The target is a YcaO domain-containing protein from Bacillaceae, possibly a single domain of it: MKIRSIRKCVELEVFDIHIKRGFTIIIEVFNRSNDYVGFAMTTYQKYECFTGVGYHKNQKECALAAYNDLLSQISRDCTLK

The starting antibody Fv, with heavy (HC) and light (LC) chains each numbered sequentially: VH: QVQLVQSGAEVKKPGSSVKVSCKVSGGSDSLHADNWVRQAPGQGLEWMGRIIPRIGITNYAQKFQGRVTITADESTSTAYMELSSLRSEDTAVYYCARDEYEEFETIWGQGTMVTVSS VL: DIQMTQSPSSLSASVGDRVTITCQASQDIGRFLNWYQHKPGKAPNLLISDATYLETGVPSRFSGSGSGTHFTFTISSLQPEDIATYYCQHDEFLLLWTFGQGTKLEIK

A model of the two together, with the target as the first chain:
């Protein structure tokens, strides 16, 4: 996972990962009391319906968990919808 | 800089199997796919299949389904393609090609000549 | 499955000529099409990605255009070293690769 930029807000960090030109994964990582929760999504129209979810005590590992969850959902192919 | 080095040329008898290796050096933490493509003499490029190790996905072209097995060994950074029940039509140059998705690059191995002689 | 059909299957042209090769996709593939050059004894060489993007180090005489189902590859002024077989390829993230049948380019 190659992070291209990080934007920080109160209790939230946003990670941008560029997969190919025109394909960006955005991961929102929220700081909770004892851990982090991450939500990974893409603006690529074909896969906009998917959200990856991750949980971890470490912020970067949380982002990675959400990233991998999103990729697994996309690769199972939502043609079943 | 990512480089793909394939195993050497092989001569096989019909009915046997061949396993071609593709060692990757200089790879990153980037999401990647390792593809296998062949070209028989006088023929075009033919995609055989691929593996995406990070998410555990393997896909095969329908023509090769049941005869091809693609694997990866992450500890040695090596991908493998095994083709079974060889026949003379399988005589070809076999390439591995890596999509480094997060680097926007496709890198090709040097090719492996496999000759199936009856 | 997506099928890619190139035209022509072979082509003979003189040095300095403008060469045009077309590729038709069996369904709308957006801009997710690559152009490869393949010379005997060498690995395939990616020239153009995403229909129009010229890869680093590729001479400016090569260009690509199109989207959807119809794509065009152009060599503005043919050089002797451009003798090769050229392939279009559908390449979309997580989808399977599909190559066209190839266009063999020869010099008169």
């Amino acid at each position: 996972m190659k992070i291209r930029s990080i934007r920080k807000c109160v209790e939230l960090e946003v990670f941008d990962i560029h997969i190919k030109r025109g394909f960006t994964i955005i991961i929102e990582v929220f700081n909770r009391s004892n851990d982090y929760v991450g939500f990974a999504m893409t603006t690529y129209q074909k896969y906009e319906c998917f959200t990856g979810v991750g949980y971890h005590k470490n912020q970067k590992e949380c982002a990675l968990a959400a990233y991998n969850d999103l990729l697994s959902q996309i690769s199972r192919d939502c043609t079943l919808k | 800089q990512v480089q793909l080095v394939q195993s050497g040329a092989e001569v096989k008898k019909p009915g046997s199997s061949v396993k071609v290796s593709c060692k990757v050096s200089g790879g990153s933490d980037s999401l990647h796919a390792d593809n296998w493509v062949r070209q028989a003499p006088g023929q075009g490029l033919e995609w055989m299949g691929r593996i995406i190790p990070r998410i555990g996905i393997t896909n095969y072209a329908q023509k090769f389904q049941g005869r091809v097995t693609i694997t990866a060994d992450e500890s040695t950074s090596t991908a493998y393609m095994e083709l079974s029940s060889l026949r003379s039509e399988d005589t070809a140059v076999y390439y591995c090609a890596r999509d480094e998705y997060e680097e926007f690059e496709t890198i090709w191995g040097q090719g492996t000549m496999v000759t199936v002689s009856s | 499955d997506i099928q890619m059909t190139q035209s022509p299957s072979s082509l003979s042209a003189s040095v300095g000529d403008r060469v045009t090769i077309t590729c038709q996709a069996s369904q709308d593939i957006g801009r997710f099409l690559n152009w490869y050059q393949h010379k005997p004894g060498k690995a395939p060489n990616l020239l153009i990605s995403d229909a129009t993007y010229l890869e680093t180090g590729v001479p400016s005489r090569f260009s690509g255009s199109g989207s959807g189902t119809h794509f065009t590859f152009t060599i503005s002024s043919l050089q002797p070293e451009d003798i090769a077989t050229y392939y279009c390829q559908h390449d979309e993230f997580l989808l399977l690769w599909t190559f066209g049948q190839g266009t063999k380019l020869e010099i008169k």

All structures and binding effects described here come from a prediction model, not from laboratory measurement.

What does LC E92L in CDR-L3 do? It is predicted to destabilize the complex. The glutamate forms a salt bridge with target K46 and a hydrogen bond with target Y44. Leucine can make neither, which probably explains the loss, although the variant has no reliable pose to inspect.

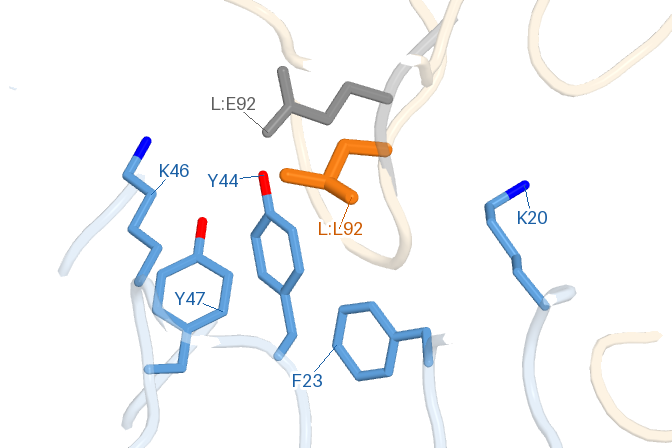
LC E92L near target Y44, K46 and Y47, with the old side chain gray, the new one orange and target residues blue. These views use one predicted model apiece and draw its polar contacts as dashes; the discussion ignores those that don't recur across predictions.

How does HC I55N in CDR-H2 compare with the parent sequence? The modelled interaction gets weaker. Isoleucine rests against L71 on a target helix, and polar asparagine is plausibly a poorer partner in these surroundings. The variant's placement is uncertain.

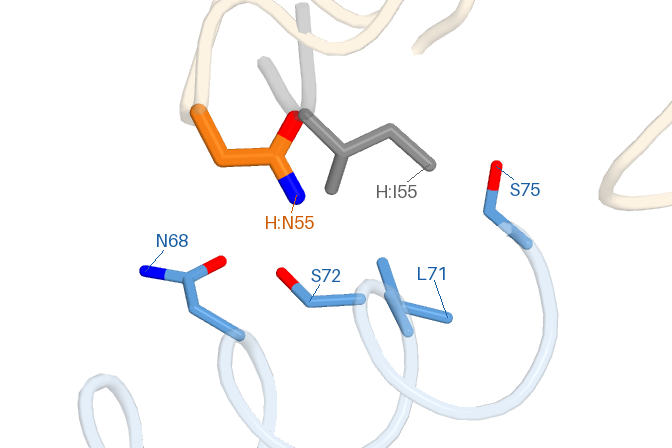
HC I55N beside target N68, L71, S72 and S75.

What follows from combining HC D29I/E102I with LC Y53E? The variant is far inferior by the score, with no dependable pose. In the parent, HC D29 shares a backbone hydrogen bond with target M1, and LC Y53 lies against target R21. HC E102, in CDR-H3, packs on target M1, K2, I17 and I19, and its hydrogen bonds include one to target Y67. Losing that polar side chain may matter, but the substitutions cannot be judged separately.

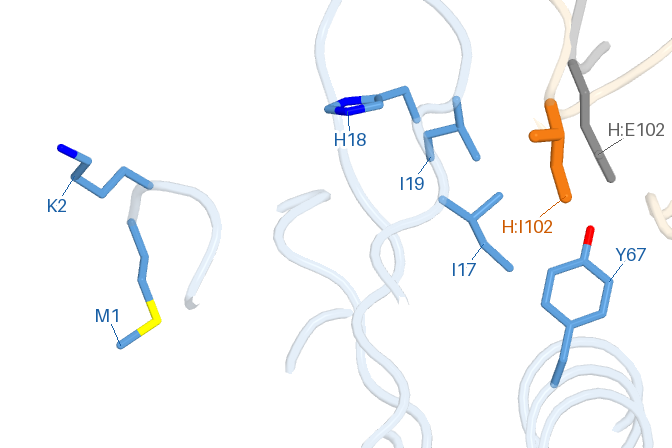
HC E102I among target M1, K2, I17, I19 and Y67.

What happens with HC R54Y in CDR-H2? Predicted binding weakens. Arginine lies along target Y67 and N68, and a rigid ring may follow that helical surface less easily than a long, flexible chain. No trustworthy pose is available to check this.

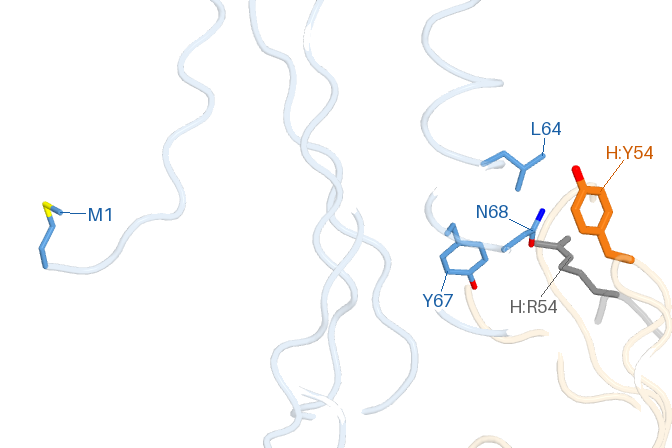
HC R54Y near target L64, Y67 and N68.

How does HC Y101V with LC L94V fare? The pair is predicted to destabilize the complex and leaves its geometry unresolved. HC Y101 only grazes target H18, I19 and K20, while LC L94 packs on target I74 and S75. Valine shortens both side chains, so lost reach at either site could be responsible.

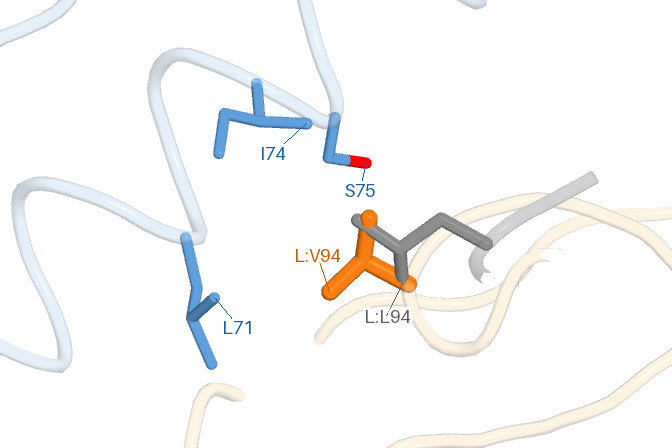
LC L94V facing target L71, I74 and S75.

What is the effect of HC T106I in CDR-H3? The modelled interaction gets stronger, and this variant becomes the parent sequence. Threonine has no consistent target contact, and isoleucine merely brushes target K20. However, HC D99 now forms a salt bridge with that lysine and HC Y101 packs against it. The benefit therefore seems indirect, perhaps arising from a better-positioned loop.

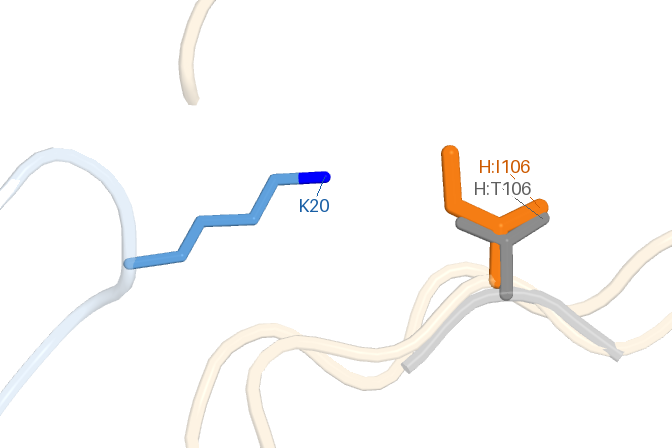
HC T106I and target K20.

What does LC F93I/L96F in CDR-L3 bring? It is predicted to stabilize the complex greatly, and both substitutions are carried forward. LC F93 packs on target I19 and F23, whereas the smaller isoleucine packs on target K20 and F23 and makes a backbone hydrogen bond to target Y47. HC E102 also gains a backbone hydrogen bond with target I19. LC position 96 has no persistent target contact either way, but could shape the loop, so neither substitution earns sole credit.

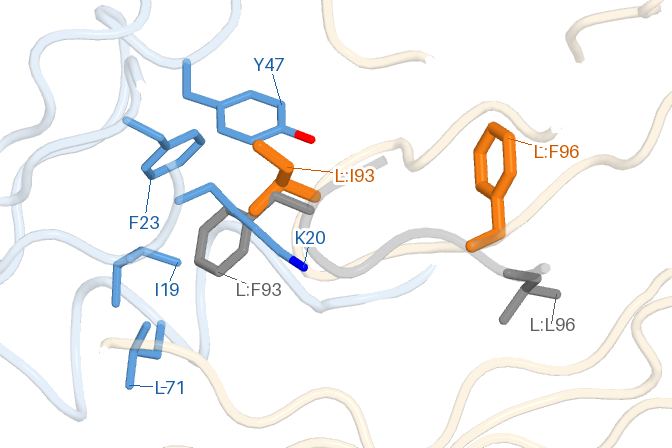
LC F93I/L96F with target I19, K20, F23 and Y47.

What about LC L94Y, in the same loop? The modelled interaction gets much weaker. Leucine packs on target L71 and I74, with a backbone hydrogen bond to target S75. Tyrosine touches the same residues but loses that bond. HC N59 also loses its bond to target S75, HC E102 loses its backbone pairing with target I19, and LC I93 shifts from target K20 to I19. The bulky ring apparently displaces its neighbours.

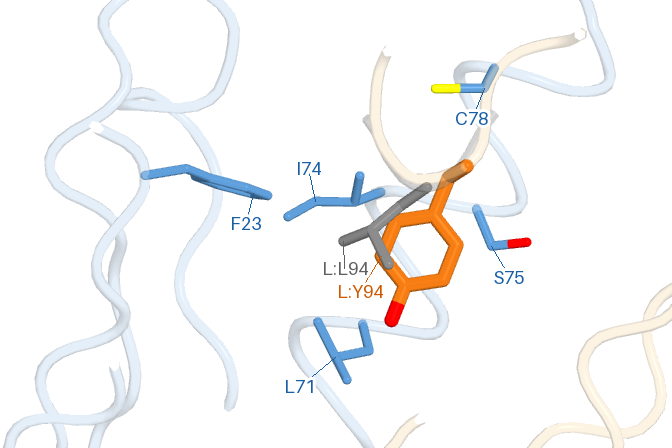
LC L94Y against target L71, I74 and S75.

Where does HC I55D rank? By the score, it is inferior to the parent sequence. Aspartate gives up the packing on target L71 and finds no lasting partner, suggesting that a charge is poorly suited here. HC R54 stops packing on target N68, and the bonds from HC N59 and LC L94 to target S75 disappear. New LC contacts with target I74, L80 and K81 evidently do not compensate.

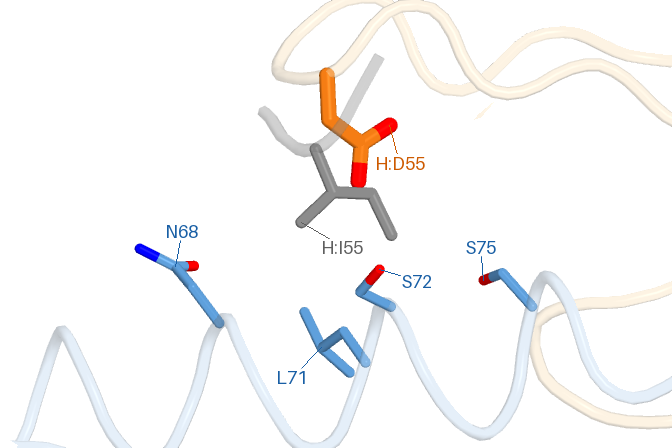
HC I55D near target N68, L71, S72 and S75.

What comes of HC E102Y with LC F32D/Y53T? The combination is predicted to destabilize the complex severely, and no convincing pose emerges. It replaces the glutamate bonded to target Y67, the CDR-L1 ring covering target G22, F23 and Y44, and the CDR-L2 ring against target R21. Aspartate and threonine offer far less packing surface than those rings, though any of the substitutions could dominate.

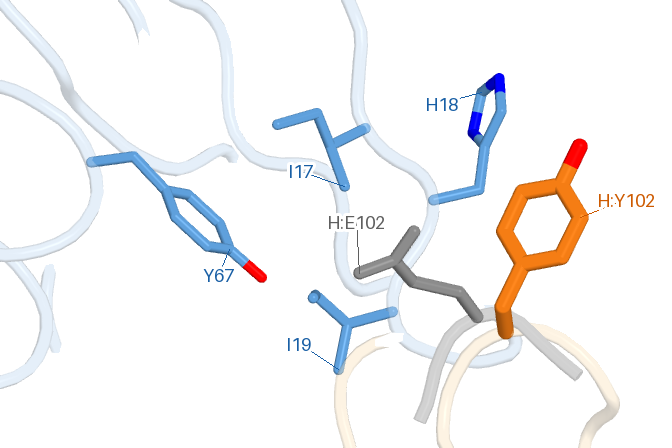
HC E102Y beside target I17, H18, I19 and Y67.

How does HC I55N/F104Y perform? The modelled interaction weakens. In CDR-H3, tyrosine keeps phenylalanine's packing along target H18 to R21. Asparagine, however, only skims target L71 and S72, and the contacts with target N68 and S75 that vanished with HC I55D vanish again. This points toward HC position 55 without proving it.

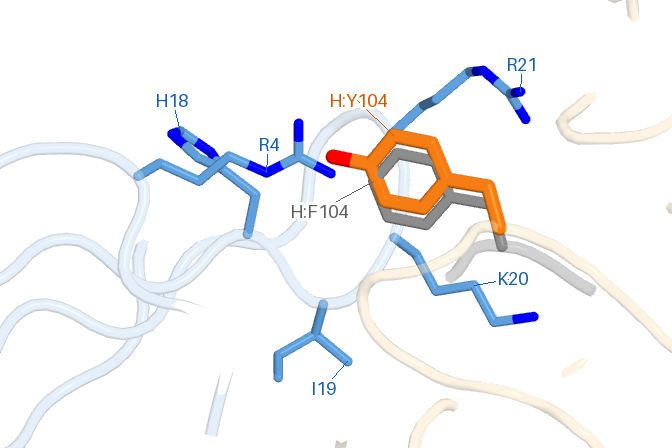
HC F104Y along target H18, I19, K20 and R21.

What results from HC I55N/I57T with LC L95R? The variant is superior by the score and becomes the parent sequence. The isoleucines pack on target L71, S72, S75 and R76, whereas HC N55 and T57 both hydrogen-bond to target S75, whose earlier bonds to HC N59 and LC L94 are lost. HC R54 trades packing on target N68 for a hydrogen bond. In CDR-L3, arginine keeps leucine's contact with target Y47 and reaches target I74 and C78 instead of S75. Asparagine thus seems to suit HC position 55 only when its surroundings let it find a polar partner, and the gain belongs to the set.

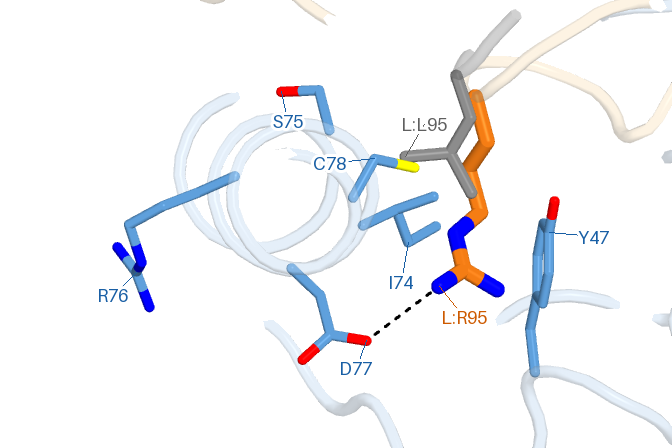
LC L95R near target Y47, I74, S75 and C78.

What does LC E92S do to this parent? Predicted stability falls sharply. Glutamate packs on target K46 and Y47 and forms a salt bridge with the lysine. The variant adopts a different pose, with serine just grazing target K81. Since neither leucine nor serine substitutes well, the charge and reach of glutamate probably help fix the binder's orientation.

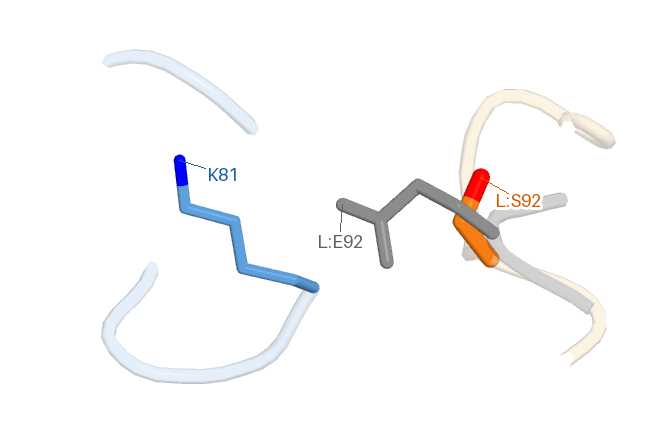
LC E92S with target K81, showing the old binder laid onto the new pose.

How does HC F104Y with LC R31K compare? The score is essentially unchanged, and the parent sequence stays. Tyrosine still packs on target I19 to R21, though not H18. In CDR-L1, lysine is as peripheral as arginine, lightly touching target R21 and G22. A new hydrogen bond from LC R95 to the backbone of target D77 may offset the one lost between HC E102 and target Y67.

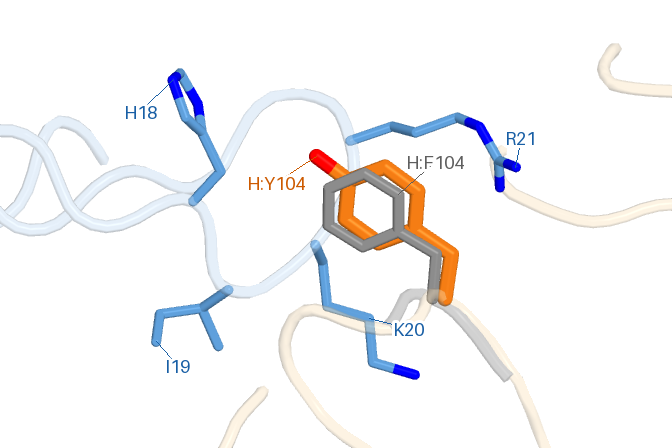
HC F104Y next to target H18, I19, K20 and R21.

And HC F104Y alone? The modelled interaction holds about level, so the substitution is not adopted. Both rings cover target H18 to R21, and the hydroxyl adds no evident contact. This supports attributing the earlier HC I55N/F104Y loss to asparagine, although that parent differed.

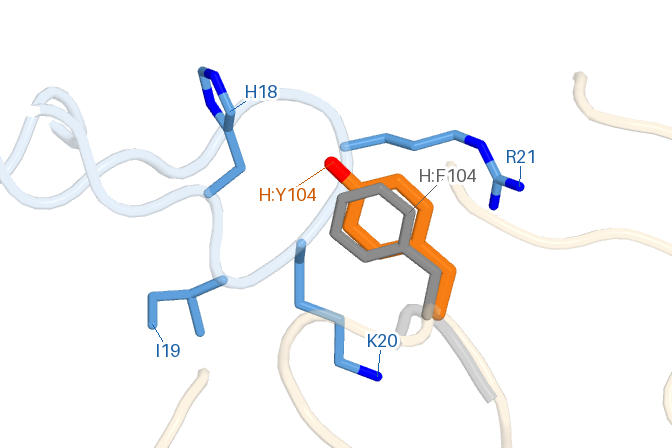
HC F104Y alone, with target H18, I19, K20 and R21.

What is the outcome of HC Y101L with LC E92K? It is far inferior by the score and cannot be placed reliably. Leucine removes the ring packed on target I19 and K20, while lysine puts a positive charge where glutamate paired with target K46. Repulsion would fit the other results at LC position 92, but the HC substitution may contribute.

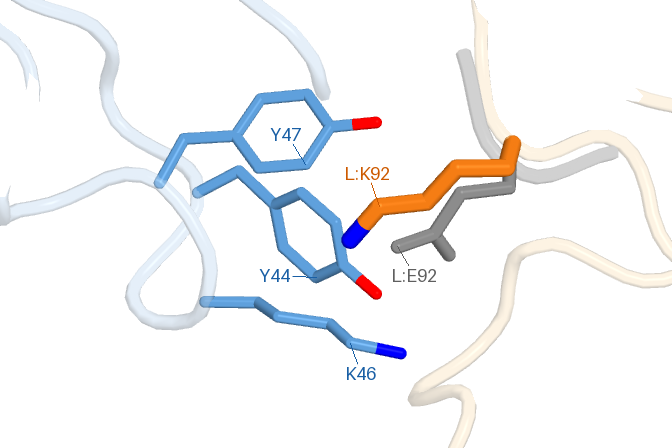
LC E92K near target Y44, K46 and Y47, with the variant laid onto the earlier design's pose.

The best design overall carries HC I55N/I57T/T106I and LC F93I/L95R/L96F. It is far superior to the start by the score, and its interface is predicted with confidence: VH: QVQLVQSGAEVKKPGSSVKVSCKVSGGSDSLHADNWVRQAPGQGLEWMGRIIPRNGTTNYAQKFQGRVTITADESTSTAYMELSSLRSEDTAVYYCARDEYEEFEIIWGQGTMVTVSS VL: DIQMTQSPSSLSASVGDRVTITCQASQDIGRFLNWYQHKPGKAPNLLISDATYLETGVPSRFSGSGSGTHFTFTISSLQPEDIATYYCQHDEILRFWTFGQGTKLEIK

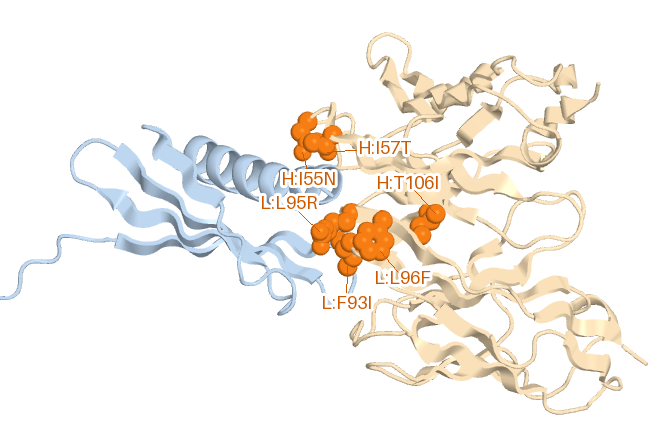
The whole final complex, with the target pale blue, the binder pale orange and side chains that differ from the start as orange spheres.

For this target, the predictions favor acidic side chains facing its basic residues: LC E92 at target K46, HC D99 and LC D91 at target K20, and LC D50 and E55 at target R21. Of these, only LC E92 is probed directly. The best model also lays aromatic rings over target H18 to F23, using HC Y101, LC F32, LC Y53 and HC F104, where tyrosine serves about equally well. HC E102 pairs with the backbone of target I19 and bonds to target Y67, and HC I106 appears to support this loop.

Around target F23, L71 and I74, the models prefer medium-sized aliphatic side chains at LC positions 93 and 94, with I93 accompanied by F96. Small polar residues at HC positions 55 and 57 suit target S75 when introduced together with LC R95, and HC R54 suits target Y67 and N68. The predictions argue against removing or reversing the charge at LC position 92, placing tyrosine at LC position 94 or HC position 54, and making HC position 55 polar without giving it a partner.